Mutational analysis of a minibinder designed against POP5

The target was ribonuclease P/MRP protein subunit POP5 from Eremoneura.

Target sequence: MVRIKNRYIAVQIVPYTPTNTLRINDHTLSKCLLQNVEKYHGVYGLGLIENGFRVKYCNDRTKTAIIRCLHRGQKFISSVLPLITLIGDVRAKFRTLYIGATIIQCNKFIIKHQKQFLDKAMGQMASAKERQDLFKRVMEFDMDR

Starting binder sequence: SEAEEENRRRLEEIKRKLDEIEELQEDESEEGAEERLNEIMELAKDIYGLLGEMALVSPEQAAALFAILDQRLEKTEVAIEEVENQ

All structures and effects described here were predicted computationally, and none was measured.

In trial 1, mutation of Phe66 to Lys in binder helix 3 was computed to be favorable. The phenylalanine had rested against target Lys115, Leu118, Met122 and Arg131. Lysine kept only Leu118 of these but formed a salt bridge with target Asp119, suggesting that charge pairing outweighed the lost packing. This variant became the parent, the design used for subsequent mutation and comparison.

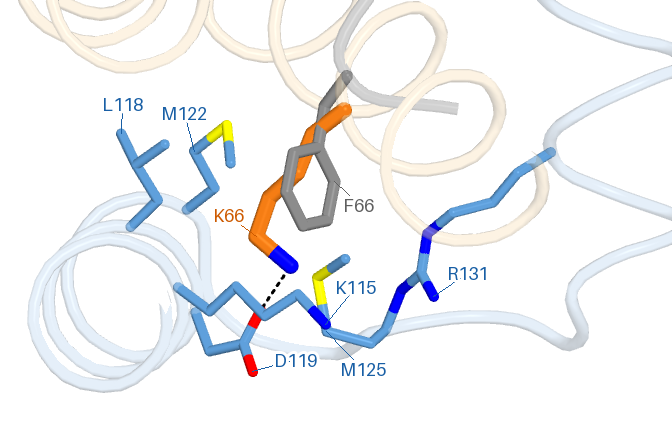
Binder Phe66 (gray) to Lys (orange), with target residues including Lys115, Leu118, Asp119 and Met122 in blue. Dashes in these pictures mark polar contacts in a single prediction; the description keeps to bonds found in a majority of the models.

Trial 2, Asp70 to Trp in helix 3, ranked far lower than the parent. Both residues only grazed target Lys115, so the indole probably added bulk without useful packing while removing a complementary charge.

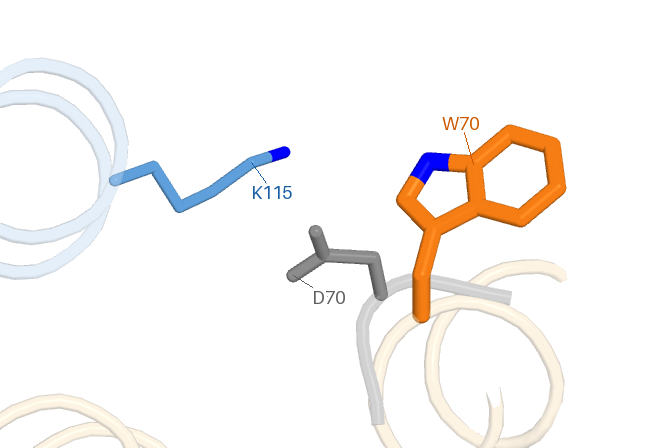
Binder Asp70 to Trp, with target Lys115.

In trial 3, Tyr48 to Phe in helix 2 was expected to reduce affinity. The ring still met target Ile111, Gln114 and Lys115 and also reached Leu118, so the contacts did not explain the preference for the hydroxyl.

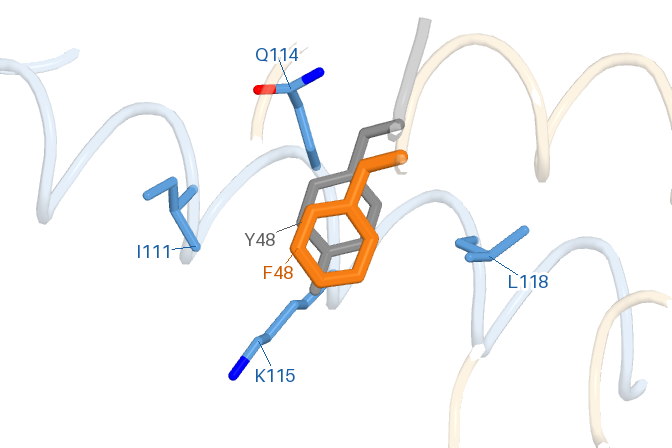
Binder Tyr48 to Phe, with target Ile111, Gln114, Lys115 and Leu118.

Trial 4, Ala55 to Pro in helix 2, was computed to be strongly unfavorable. Both this position and binder Ala63 lost contact with target Met122. Proline lacks a backbone amide hydrogen and may have distorted the helix.

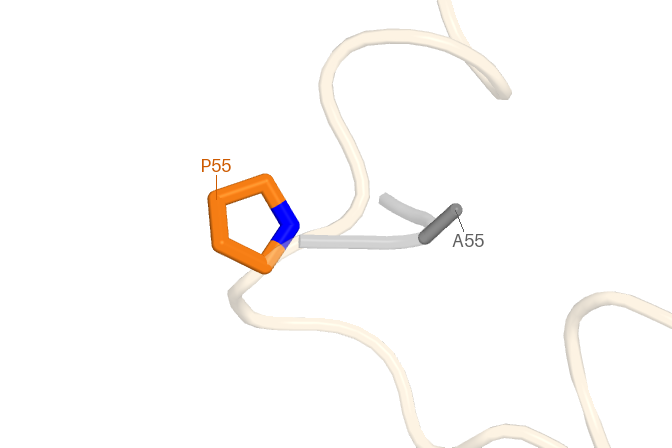
Binder Ala55 to Pro.

Trial 5 changed Met41 to Tyr in helix 2, and the variant was predicted to bind much more weakly. Either side chain lay against target Asn107, Lys108 and Ile111. The unchanged contacts offered no explanation, although a rigid ring may fit this surface less well than flexible methionine.

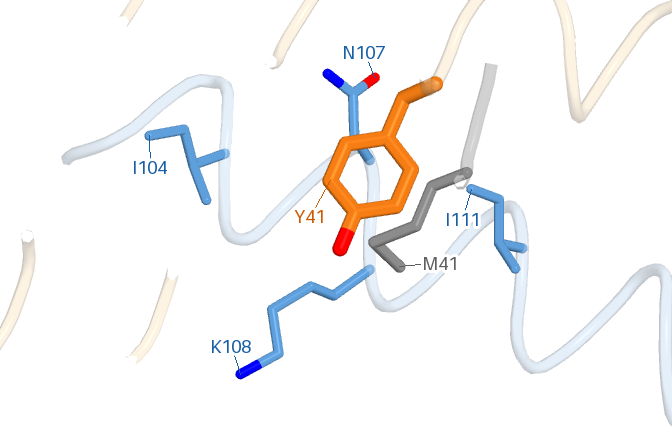
Binder Met41 to Tyr, with target Ile104, Asn107, Lys108 and Ile111.

Trial 6 combined Leu18 to Pro in helix 1 with Pro59 to Ile and Ile68 to Met in helix 3, and ranked far lower. Position 59 went from brushing target Met122 to packing against Met122, Met125 and Leu134, while the other two had no stable target contact before or after. A proline within helix 1 may have damaged the fold, but its effect was not isolated.

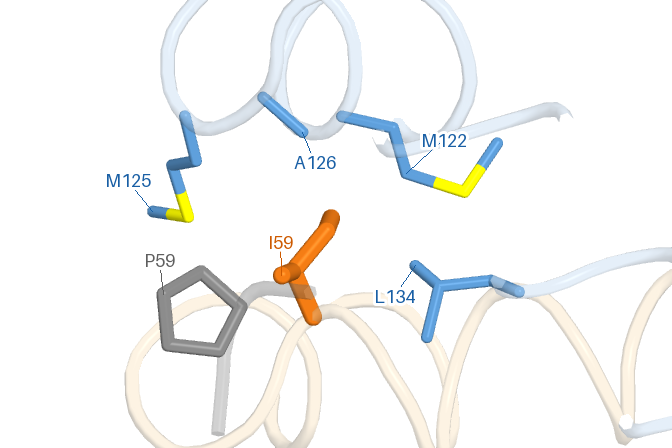
Binder Pro59 to Ile, with target Met122, Met125, Ala126 and Leu134.

In trial 7, Leu51 to Lys and Glu53 to Asp in helix 2, with Glu84 to Ile in helix 3, were computed to be highly unfavorable. In the parent, Leu51 contacted target Leu118, Glu53 formed a salt bridge with target Arg61, and Glu84 just reached target Gln105. The variant could not be placed reliably, leaving the fate of these contacts unknown.

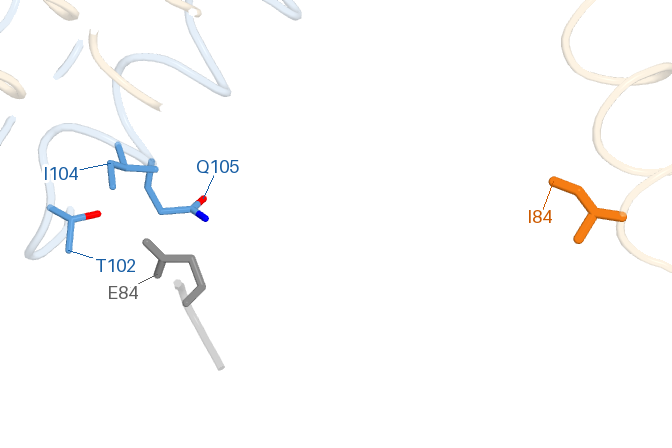
Binder Glu84 to Ile, with target Thr102, Ile104 and Gln105.

Trial 8, Asp46 to Ile in helix 2, ranked lower. Aspartate had made marginal contact with target Asn59, whereas isoleucine found no steady partner. A branched hydrophobic residue may be poorly suited to this polar spot.

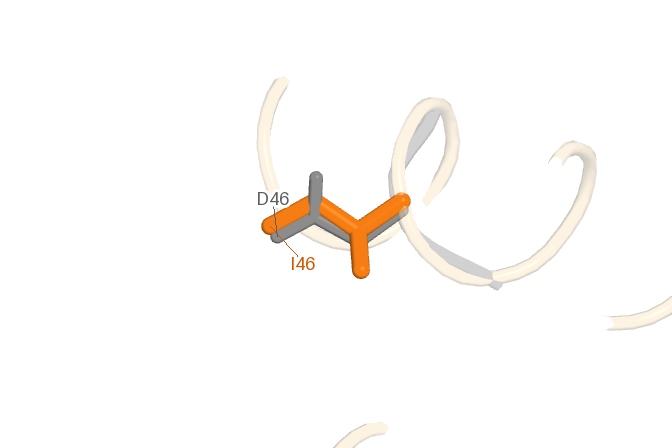
Binder Asp46 to Ile.

In trial 9, Gln71 to Trp in helix 3 was expected to reduce affinity greatly. The glutamine had no persistent target contact and the variant's binding mode was uncertain, so the contacts gave no explanation.

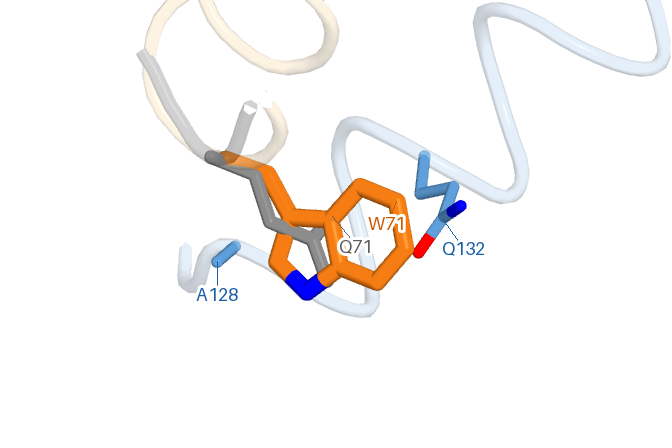
Binder Gln71 to Trp, with target Ala128 and Gln132.

Trial 10 introduced Lys15 to Arg, Met41 to Phe and Gln61 to Leu, in helices 1, 2 and 3 respectively, and ranked far lower. Of the original residues, only Met41 had steadily engaged the target, at Asn107, Lys108 and Ile111. No reliable complex emerged, and the loss could not be assigned to one mutation.

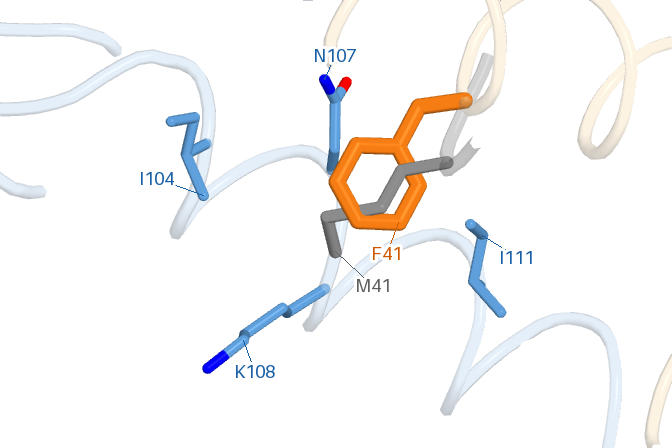
Binder Met41 to Phe, with target Ile104, Asn107, Lys108 and Ile111.

In trial 11, a variant carrying Met41 to Phe alone was predicted to bind more weakly. Phenylalanine retained target Asn107 and Ile111 but lost Lys108, and binder Ala63 parted from target Met122. As with tyrosine, a ring seemed to fit less well than methionine. The milder loss suggested that the other mutations had contributed in trial 10.

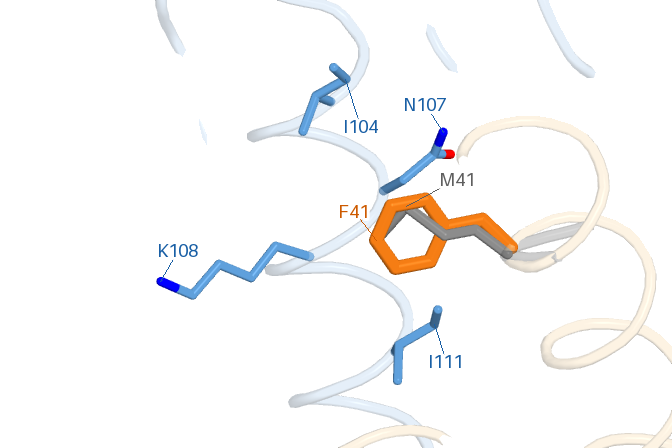
Binder Met41 to Phe, beside target Ile104, Asn107, Lys108 and Ile111.

Trial 12, Lys66 to Ile in helix 3, was computed to be strongly unfavorable. Isoleucine preserved the contact with target Leu118 but could not replace the salt bridge to Asp119, supporting the inference that this position benefits from a polar interaction.

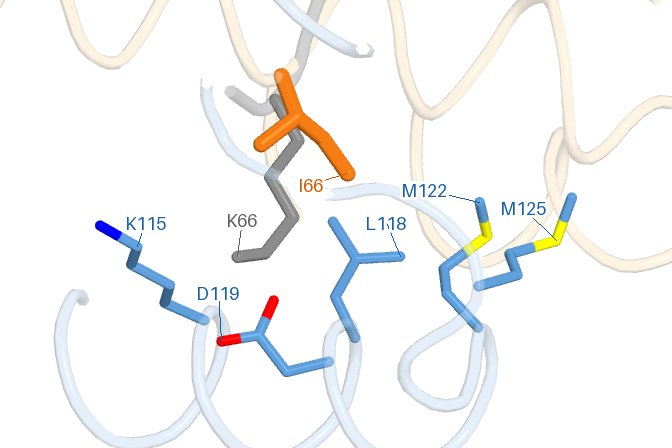
Binder Lys66 to Ile, with target Lys115, Leu118, Asp119 and Met122.

Trial 13 combined Asp46 to Asn, Tyr48 to His and Ala55 to Val, all in helix 2, and ranked far lower. In the parent, Asp46 skimmed target Asn59, Tyr48 lay on target Ile111, Gln114 and Lys115, and Ala55 met target Met122. The variant's placement was too uncertain to show which change mattered.

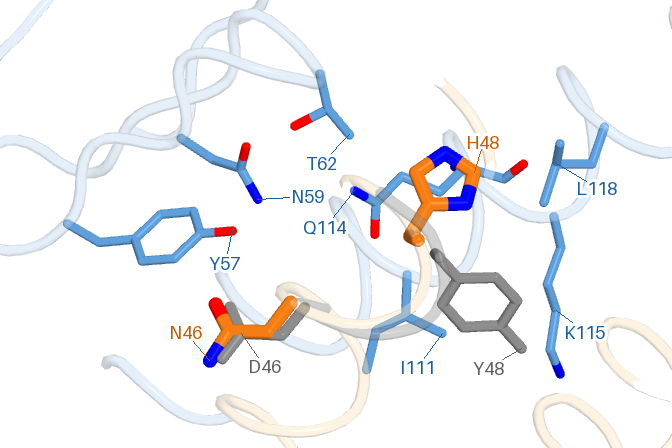
Binder Tyr48 to His and Asp46 to Asn, with target Tyr57, Asn59, Ile111, Gln114 and Lys115.

In trial 14, Lys45 to Met in helix 2 was expected to enhance affinity greatly. Lysine had hydrogen-bonded to target Asn107 while lying against Tyr57, Ile110 and Ile111. Methionine gave up that bond but packed against the same residues, probably avoiding the cost of burying a charge in a largely nonpolar site. Binder Met41 and Val83 also gained contact with target Ile104, and binder Asp46 formed a hydrogen bond to target Tyr57. This variant became the parent.

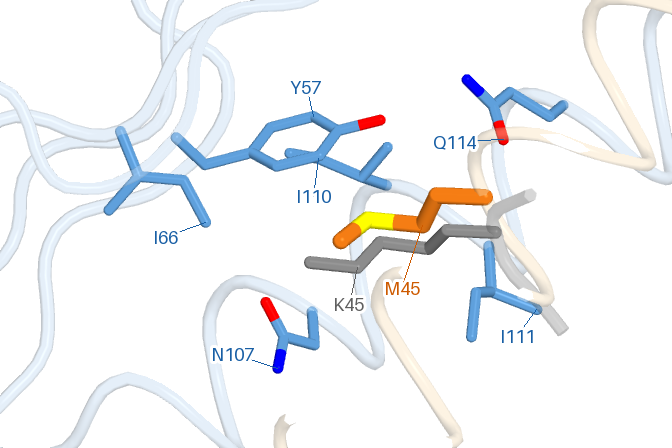
Binder Lys45 to Met, with target Tyr57, Asn107, Ile110 and Ile111.

Trial 15, Gly49 to Ala in helix 2, ranked lower than the new parent. Glycine lightly touched target Arg61 and Thr62, and alanine added only glancing contacts with Asn59 and Gln114. Binder Ala64 and Ile68 lost target Leu134 and Phe135, respectively, perhaps because the added methyl altered how the binder sat.

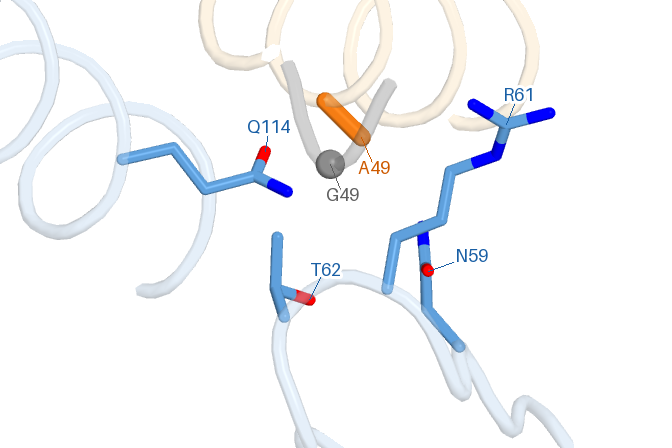
Binder Gly49 to Ala, with target Asn59, Arg61, Thr62 and Gln114.

In trial 16, Asp46 to Pro in helix 2, with Ala63 to Leu and Val83 to Ala in helix 3, was computed to be highly unfavorable. Position 46 lost its hydrogen bonds to target Tyr57 and Asn59, and position 83 lost target Ile104, although position 63 now reached beyond target Met122 to Leu134 and Val138. The binder also shifted on the target. Proline may have disturbed helix 2, but the effects were not separated.

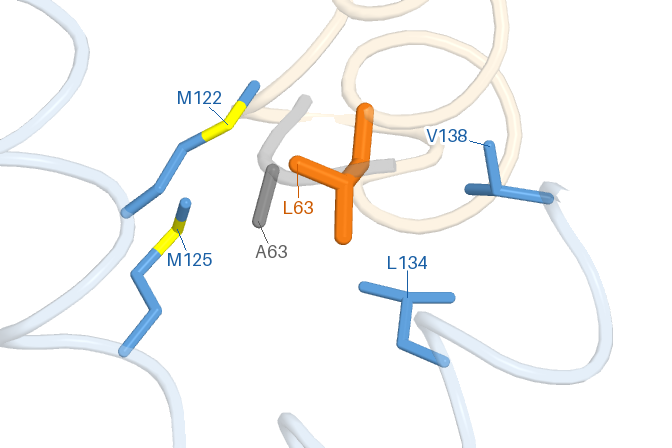
Binder Ala63 to Leu, with target Met122, Met125, Leu134 and Val138.

Trial 17, Lys66 to Tyr in helix 3, left predicted affinity essentially unchanged. Tyrosine exchanged contact with target Leu118 for Lys115 and Met122, and replaced the salt bridge to Asp119 with a hydrogen bond. A polar link to Asp119, which neither phenylalanine nor isoleucine could supply, thus seemed more important than the charge itself. The parent retained lysine.

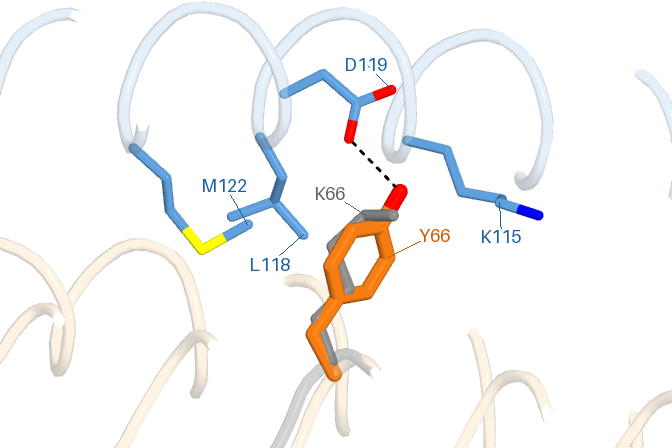
Binder Lys66 to Tyr, with target Lys115, Leu118, Asp119 and Met122.

Trial 18 combined Lys15 to Arg in helix 1 with Glu42 to Met and Ala55 to Ile in helix 2, and the variant was predicted to bind more tightly. Position 42 kept target Tyr57 and gained Ile103. Position 55, previously in slight contact with target Leu118 and Met122, now packed against Ala121 and Met122, while position 15 lost a marginal contact with target Asp142. The added nonpolar packing plausibly helped, although no mutation was tested alone. All three were retained.

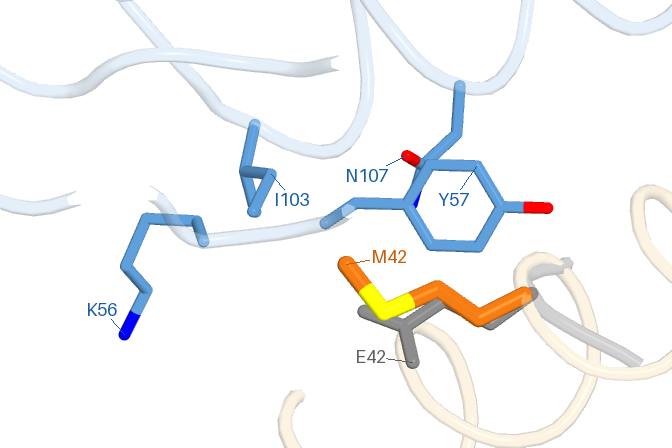
Binder Glu42 to Met, with target Lys56, Tyr57, Ile103 and Asn107.

The trial 18 variant was the best design overall and ranked far higher than the starting binder, with a confidently predicted interface. It carried Lys15 to Arg, Glu42 to Met, Lys45 to Met, Ala55 to Ile and Phe66 to Lys.

Final binder sequence: SEAEEENRRRLEEIRRKLDEIEELQEDESEEGAEERLNEIMMLAMDIYGLLGEMILVSPEQAAALKAILDQRLEKTEVAIEEVENQ

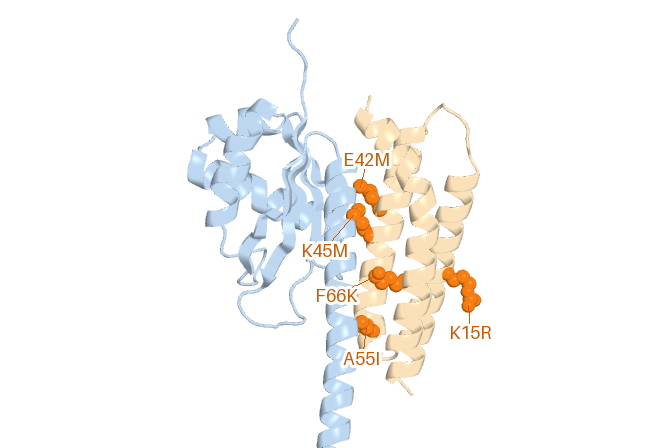
The final complex, with the target in pale blue, the binder in pale orange and side chains that differ from the start as orange spheres.

Overall, the predictions favored an interface carried by binder helix 2, with flexible nonpolar side chains at its center. The clearest preferences were methionine at position 45, against target Tyr57, Ile110 and Ile111, and methionine at 41, against target Ile104, Asn107, Lys108 and Ile111. Tyrosine was preferred to phenylalanine at 48, and glycine to alanine at 49. Methionine at 42 and isoleucine at 55 extended the packing, although they were supported only in combination.

Around this center, the predictions favored polar partners: lysine or tyrosine at binder position 66 for target Asp119, aspartate at 46 for target Tyr57 and Asn59, and aspartate at 70 for target Lys115. Binder Glu13 and Glu53 also paired with target Arg61 in the final model, although neither was tested alone. The predictions argued against lysine at 45, aromatic rings at 41, purely nonpolar residues at 46 or 66, tryptophan at 70 or 71, and new prolines within the helices, of which only that at 55 was examined in isolation.